# Tuning an antibody Fv against a cyanobacterial DUF3368 protein

The target is a DUF3368 domain-containing protein from Cyanophyceae.

Target sequence: MIIVSDTSPIHNLAAINHLHLLQQLYGTVLIPEVVYRELTDLNFPVAGATEVQTFIWIQTCPVQDRILVEALSNELDIGEAEAIALAVEMKADQVLIDERRGRMVAARLNLSYTGIINLYS

Starting antibody Fv: VH: QVQLVQSGAEVKKPGASVKVSCKASGYTLTVGLINWVRQAPGQGLEWMGWIIIQNGVANYAQKVQGRVTMTADTSTSTAYMDLRSLRSDDTAVYYCARAGPGMSLFDMSVWGQGTTVTVSS VL: DIVMTQTPLSLSVTPGQPASISCKSSQSLVLSGGISYLYWYLQKPGQPPQLLIYKASNRFSGVPDRFSGSGSGTDFTLKISRVEAEDVGIYYCMQTSGSPFTFGQGTKVEIK

Predicted structure:
């Protein structure tokens, strides 16, 4: 199973020390390079930053379709836009997005999506 | 560590087909994306495409599309490259390559030993 | 297709002397985050390619520190500060910024 994650699910699960749930459910998680940078390049520590640098089962992948990313960025922040675009490129089984607008866009693109709340159900 | 072991050398006539295998061994906590790269005698490297073992999704170089089929057997962690309607200019060493632990998905840091395919009349 | 152009195509170096190889891409290799998806490989005779440098400037594990990569966007350089006999082979740059992934023509490095 191939899942792509946006920044918020990584951050929020790491903040409650439950990030390992993603490994148990999916084995490996892809993140766009921008999501990696959003967690690691801040001027202050954030939950998830250490984990994306050290957990080999969280793997980065560049997003090549810059036209799709730019089109999606009209509605979404760059992390969500790149997560959705990567999911399209890799034909991911799911995209993990917490924000409602991001999930609505994923649905319009016929992507399977999930959020943190759904992982607990 | 991850190791890629390829099938043995092949000699074929024009018009035939060849199927090269690439078995991943060792630990795989990451997406099993296998690149195929070929090298004609005395020539440079040419990327042919990639396949994800976990879900069989493939991306082909346009120049070889239509003659190549990439498949995977998840149960054996083996990727296959099937090249049809062979021509003499398909004579090459065929490599598989993938990312090792801690690398981005498209980083080709682990290479198979190569499979020599000779196409002669 | 992104065209990767290496110069020189051949280089003969006295042992212990520096070497420098240029790679130019036909379009920017930068994706989000300012990262250039440019790689350097060494292919020794009879062997598969081995990764030296990834993402323009990161030395791969086990690669000696006499190898360094630099550059961004379209212009990239591999430097060998002091060439040794084991460095003989063909050097390739490669990009994963766009599909298809493409390699430079190769630079043959020899000891004279």
């Amino acid at each position: 199973m191939i899942i792509v994650s946006d920044t918020s699910p990584i951050h929020n699960l790491a903040a409650i020390n439950h990030l390992h749930l993603l490994q148990q459910l999916y084995g490996t998680v892809l993140i766009p390079e921008v999501v990696y940078r959003e967690l690691t390049d801040l001027n202050f520590p954030v939950a998830g930053a250490t984990e994306v640098q050290t957990f080999i089962w969280i793997q980065t992948c560049p997003v090549q379709d810059r036209i799709l990313v730019e089109a999606l960025s009209n509605e979404l922040d760059i992390g969500e836009a790149e997560a959705i675009a990567l999911a399209v490129e890799m034909k991911a089984d799911q995209v993990l997005i917490d924000e409602r607008r991001g999930r609505m866009v994923a649905a319009r693109l016929n992507l399977s999506y999930t959020g943190i709340i759904n992982l607990y159900s | 560590q991850v190791q890629l072991v390829q099938s043995g050398a092949e000699v074929k006539k024009p018009g035939a087909s060849v199927k090269v295998s690439c078995k991943a061994s060792g630990y795989t906590l990451t997406v099993g994306l296998i690149n195929w790269v070929r090298q004609a005698p005395g020539q440079g490297l040419e990327w042919m495409g990639w396949i994800i073992i976990q879900n069989g999704v493939a991306n082909y170089a346009q120049k070889v599309q239509g003659r190549v089929t990439m498949t995977a057997d998840t149960s054996t962690s083996t990727a296959y490259m099937d090249l049809r309607s062979l021509r003499s200019d398909d004579t090459a060493v065929y490599y598989c390559a993938r990312a090792g632990p801690g690398m981005s998905l498209f980083d080709m840091s682990v290479w198979g030993q190569g499979t020599t395919v000779t196409v002669s009349s | 297709d992104i065209v990767m152009t290496q110069t020189p195509l051949s280089l003969s170096v006295t042992p212990g002397q520096p070497a420098s190889i240029s790679c130019k891409s036909s379009q920017s290799l930068v994706l989000s985050g300012g990262i250039s998806y440019l790689y350097w490989y060494l292919q020794k005779p009879g062997q598969p390619p081995q990764l030296l440098i990834y993402k323009a400037s990161n030395r791969f594990s086990g690669v000696p520190d006499r190898f360094s990569g630099s550059g961004s966007g379209t212009d990239f350089t591999l430097k060998i500060s002091r060439v040794e006999a084991e460095d003989v082979g063909i050097y390739y740059c490669m990009q994963t910024s766009g599909s298809p992934f493409t390699f430079g023509q190769g630079t043959k490095v020899e000891i004279k």

All structures and outcomes here are computed rather than measured, so treat them as plausible but untested predictions.

## 1. H:V57->H / L:G33->A

H: and L: mark the antibody's heavy and light chains, each numbered sequentially, and target residues have no prefix. H:V57, in CDR-H2, rests against the target's K91, while L:G33, in CDR-L1, makes no lasting contact.

Predicted affinity increases, and this variant becomes the running best. H:H57 lies against M90 and K91 and hydrogen bonds to the E89 backbone, while nearby H:N55 gains bonds to the backbone of M90 and K91. L:A33 touches R37 and bonds to it through its own backbone. Both loops appear better anchored, so neither mutation can take sole credit.

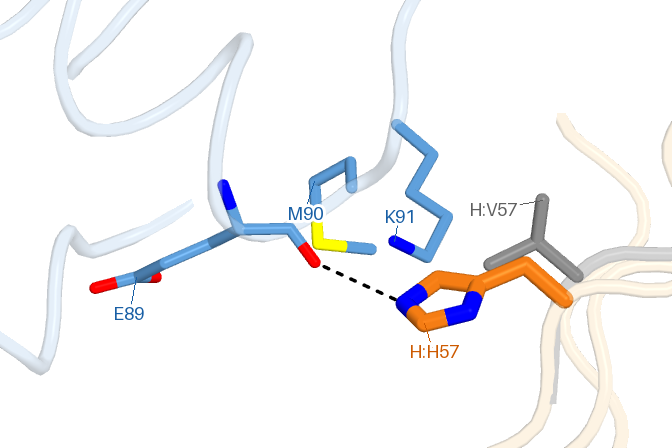
H:V57->H, with the old side chain in gray, the new one in orange, and target residues E89, M90 and K91 in blue. The close-ups each come from a single predicted structure, whose polar contacts are dashed; the discussion ignores those that don't recur across predictions.

## 2. L:L31->Y / L:S97->L

In the running best, L:L31 of CDR-L1 sits against Q64 and R66, and L:S97 of CDR-L3 only grazes Q64.

The pair decreases predicted affinity and is dropped. L:Y31 reaches widely, forming hydrogen bonds with R66, E82 and the V63 backbone, while L:L97 stays at the margin. However, L:T96 loses its backbone hydrogen bond to Q64. The added bulk may displace CDR-L3, though either mutation could be responsible.

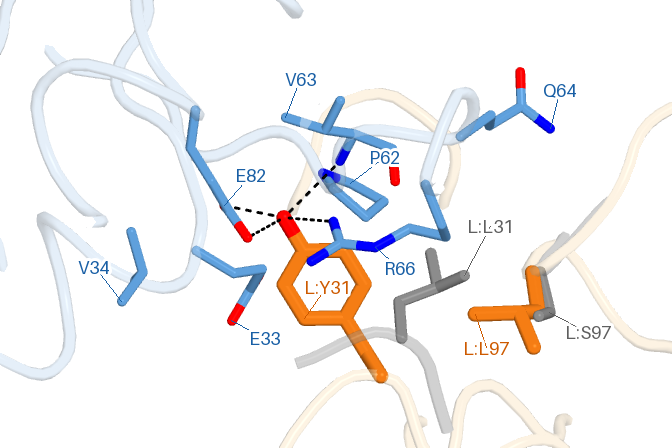
L:L31->Y / L:S97->L with target residues E33, V34, P62, V63, Q64, R66 and E82.

## 3. H:L29->F / H:L105->I

H:L29, in CDR-H1, touches I56. H:L105, in CDR-H3, nestles among L30, Q59 and C61 and shares a backbone-to-backbone hydrogen bond with T60 on a target strand.

Predicted affinity decreases, so both leucines stay. H:F29 finds no stable contact, and H:I105 keeps T60 and C61 but loses L30 and Q59. The backbone bond from H:V31 to Q59 also disappears. Both replacements are hydrophobic, which suggests a problem of shape at one or both sites: phenylalanine is larger than leucine, and isoleucine branches closer to the backbone.

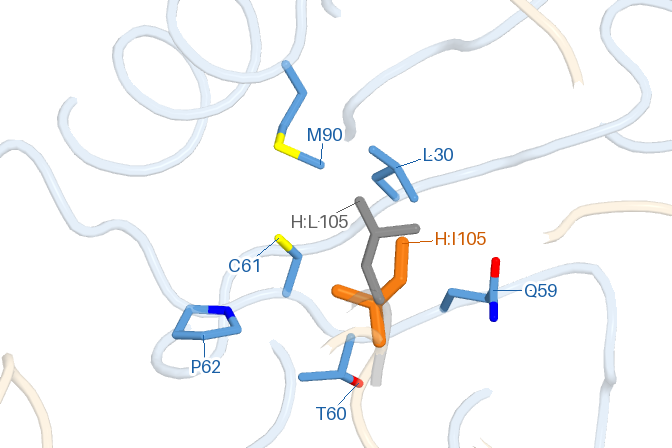
H:L105->I with target residues L30, Q59, T60, C61, P62 and M90.

## 4. L:K55->Q

L:K55, in CDR-L2, forms a salt bridge with E33 on a target helix. Glutamine is also polar, but shorter and uncharged.

Predicted affinity decreases sharply, and lysine is retained. L:Q55 hardly reaches E33, making the lost charge pairing the likeliest cause. Across the interface, CDR-H1 also loses contacts with L30 and Q59, so the salt bridge may help position the whole Fv.

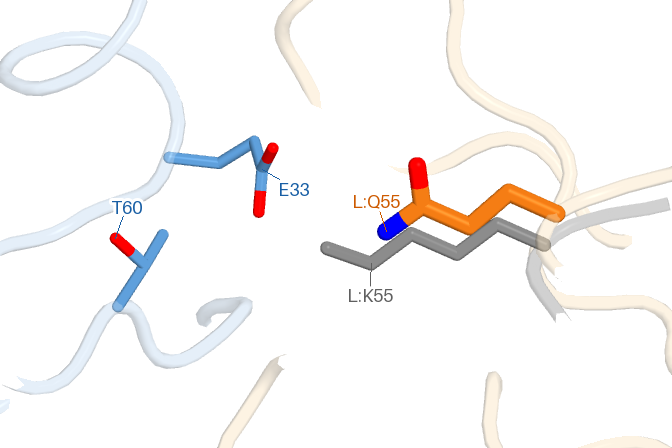
L:K55->Q beside target residues E33 and T60.

## 5. H:F106->L / L:Y37->R

Both original rings touch P62. H:F106, in CDR-H3, also covers C61, Q64 and M90, while L:Y37 approaches from CDR-L1.

Predicted affinity is about unchanged, and the running best stands. H:L106 keeps C61 and P62 but gives up Q64 and M90. L:R37 still lies against P62 and adds a salt bridge to E33. A gain on the light chain may offset a loss on the heavy chain, or both mutations may be nearly neutral.

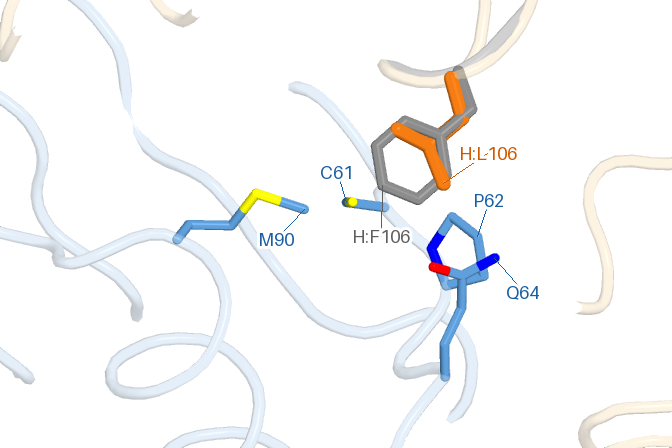
H:F106->L with target residues C61, P62, Q64 and M90.

## 6. H:H57->L

H:H57 contacts M90 and K91 and hydrogen bonds to the E89 backbone. Leucine replaces its flat, polar ring with a branched hydrocarbon.

The result is a large decrease in predicted affinity, so histidine stays. H:L57 still touches M90 and K91, but the E89 bond is gone, and CDR-H1 loses contacts with L30 and Q59. Hydrophobic contact alone seems insufficient here. Because ring shape and polarity vanish together, the missing bond need not be the cause.

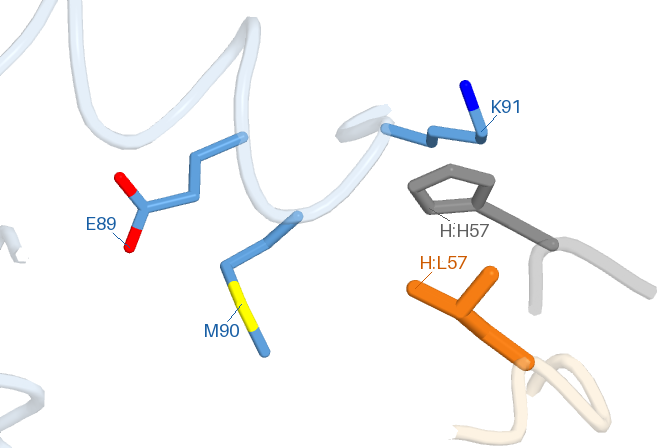
H:H57->L beside target residues E89, M90 and K91.

## 7. H:S104->N / L:Y37->T

H:S104, in CDR-H3, hydrogen bonds to T60, and L:Y37 leans on P62. This variant enlarges the first side chain and shrinks the second.

Predicted affinity decreases steeply, and neither mutation is kept. The Fv cannot be placed reliably on the target, leaving no new contacts to interpret. Asparagine might crowd the strand, or threonine might fall short of P62, but both ideas are conjecture.

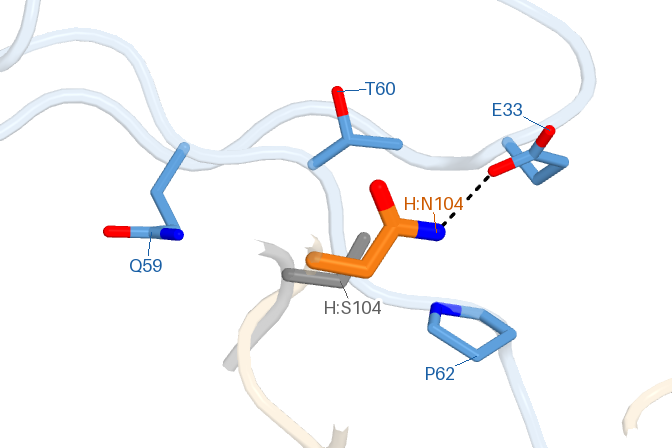
H:S104->N with target residues E33, Q59, T60 and P62.

## 8. L:Y37->G

Here L:Y37 changes alone, to glycine, which removes the side chain that meets P62.

This brings a large decrease in predicted affinity, and tyrosine remains. L:G37 has no persistent contact, and the heavy chain suffers too: H:S104 loses its bond to T60, H:L105 leaves L30, and H:I52 leaves I2. A large side chain here probably both covers P62 and supports CDR-H3. That would fit the tolerated arginine in variant 5 and the poor showing of the threonine-containing variant 7.

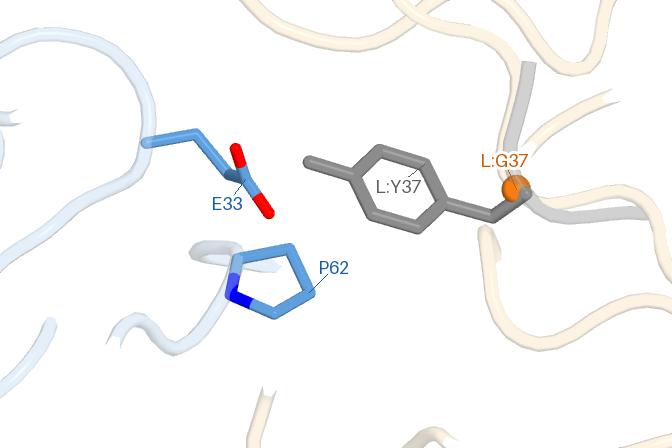
L:Y37->G beside target residues E33 and P62.

## 9. H:F106->Y

H:F106 lies across C61, P62, Q64 and M90. Tyrosine keeps the ring and adds a hydroxyl at its tip.

Predicted affinity increases, making this the new running best. H:Y106 touches the same residues, so its own contacts do not explain the gain. Nearby, H:L105 now reaches M90 as H:I52 lets go of it, and H:N55 meets I2. The hydroxyl may suit the polar edge of this patch, or subtly improve how the neighboring loops settle.

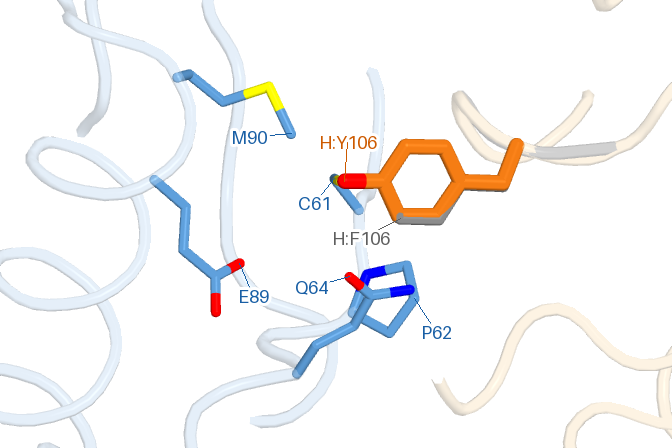
H:F106->Y with target residues C61, P62, Q64, E89 and M90.

## 10. H:Y106->W

The newly adopted H:Y106, against C61, P62, Q64 and M90, is exchanged for the larger tryptophan.

Predicted affinity decreases, and tyrosine keeps its place. H:W106 has the same partners, while H:N55 loses I2 and H:I52 regains M90, partly reversing the previous rearrangement. The site probably accommodates a single ring more comfortably than a fused pair.

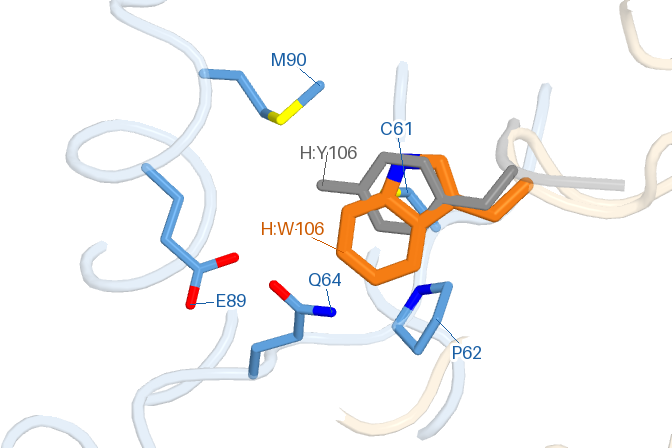
H:Y106->W with target residues C61, P62, Q64, E89 and M90.

## 11. H:P101->M

H:P101, in CDR-H3, only brushes I56. Methionine is longer and much more flexible.

Predicted affinity holds roughly steady, so proline stays. H:M101 does settle against I56, but the benefit of that hydrophobic contact may be canceled by the cost of ordering a more mobile side chain and loop.

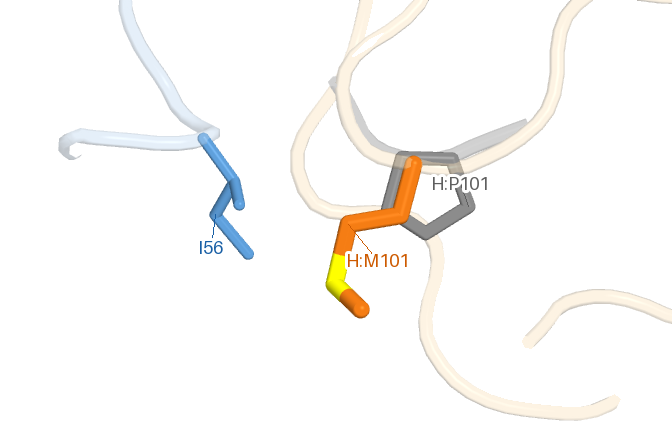
H:P101->M beside target residue I56.

## 12. H:L29->N / H:V31->P

Both mutations fall in CDR-H1. H:L29 touches I56 and bonds through its backbone to T28. H:V31 contacts I2, T28 and L30, and its backbone bonds to Q59.

There is little change in predicted affinity, and the pair is not carried forward. H:N29 keeps the T28 bond but loses I56. H:P31, which has no backbone NH to donate, loses the Q59 bond and touches only T28. L:A33 also loses its bond to R37. Tolerance of these losses suggests that the affected contacts contribute little, and that CDR-H1 slippage was not the main problem in variants 3, 4 and 6.

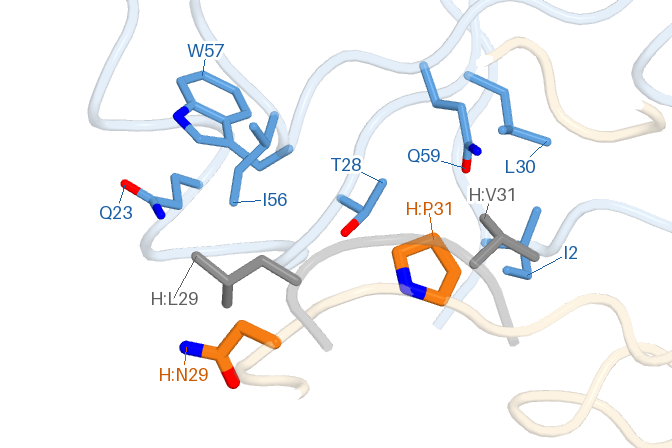
H:L29->N / H:V31->P with target residues I2, Q23, T28, L30, I56, W57 and Q59.

## 13. L:A33->W / L:T96->S

Both original residues hydrogen bond through their backbones, L:A33 to R37 and L:T96 to Q64.

Predicted affinity stays about level, leaving the running best in place. L:S96 preserves the Q64 bond. L:W33 spreads over V34, R37, E38 and D41, and hydrogen bonds to D41 instead of R37. Meanwhile, CDR-H1 loses its contacts with I56 and its bond to T28. The new surface may simply trade contact at one edge of the interface for contact at another.

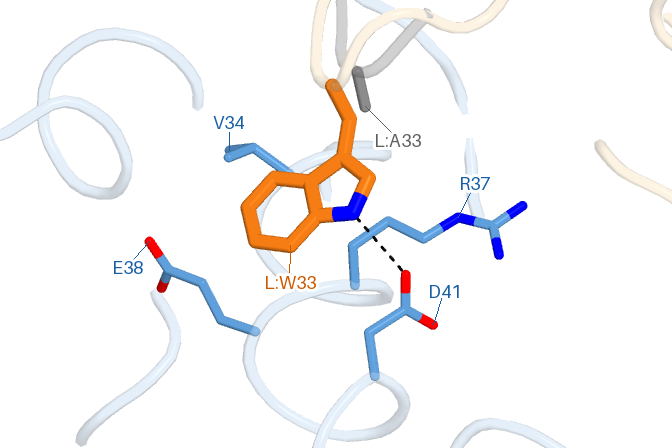
L:A33->W with target residues V34, R37, E38 and D41.

## 14. H:H57->Y

H:H57 rests on M90 and K91 and bonds to the E89 backbone. Tyrosine offers a larger ring with a polar tip.

Predicted affinity is essentially the same, and histidine is retained. H:Y57 contacts M90 and K91 without the E89 bond. Leucine also lacks that bond yet fares far worse, so a flat ring with some polarity probably matters more than the bond itself.

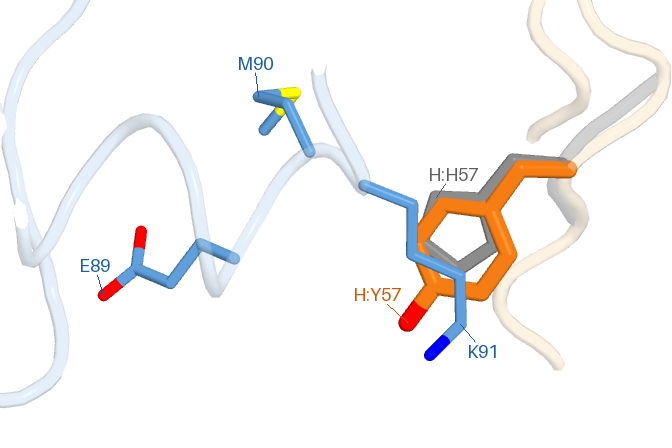
H:H57->Y beside target residues E89, M90 and K91.

## The final design and what the target favors

The overall best is variant 9, carrying H:V57->H / H:F106->Y / L:G33->A. Its predicted affinity shows a large increase over the start, and its interface is modeled with confidence.

Final sequence: VH: QVQLVQSGAEVKKPGASVKVSCKASGYTLTVGLINWVRQAPGQGLEWMGWIIIQNGHANYAQKVQGRVTMTADTSTSTAYMDLRSLRSDDTAVYYCARAGPGMSLYDMSVWGQGTTVTVSS VL: DIVMTQTPLSLSVTPGQPASISCKSSQSLVLSAGISYLYWYLQKPGQPPQLLIYKASNRFSGVPDRFSGSGSGTDFTLKISRVEAEDVGIYYCMQTSGSPFTFGQGTKVEIK

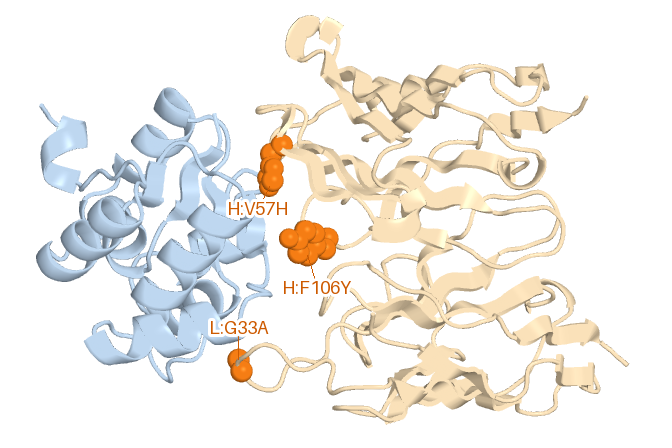
The final complex, with the target in pale blue, the antibody in pale orange, and side chains that differ from the start as orange spheres.

The predictions favor an interface centered on the target's Q59 to Q64 stretch, flanked by E33 and M90. In CDR-H3, tyrosine is the best of the residues tried at H:106. Serine at H:104 and leucine at H:105 look worth keeping against the strand, although each is changed only alongside another mutation. In CDR-H2, H:57 favors a polar aromatic, histidine or tyrosine, against M90 and K91. On the light chain, the predictions favor a positive charge at L:55 for E33 and a side chain at L:37 long enough to cover P62.

The changes to avoid, on these predictions, are neutralizing L:55, shrinking L:37, and placing leucine at H:57 or tryptophan at H:106. H:29, H:31, H:101 and L:33 appear more forgiving, but the variants that add contact at H:101 or enlarge L:A33 bring no clear gain in predicted affinity.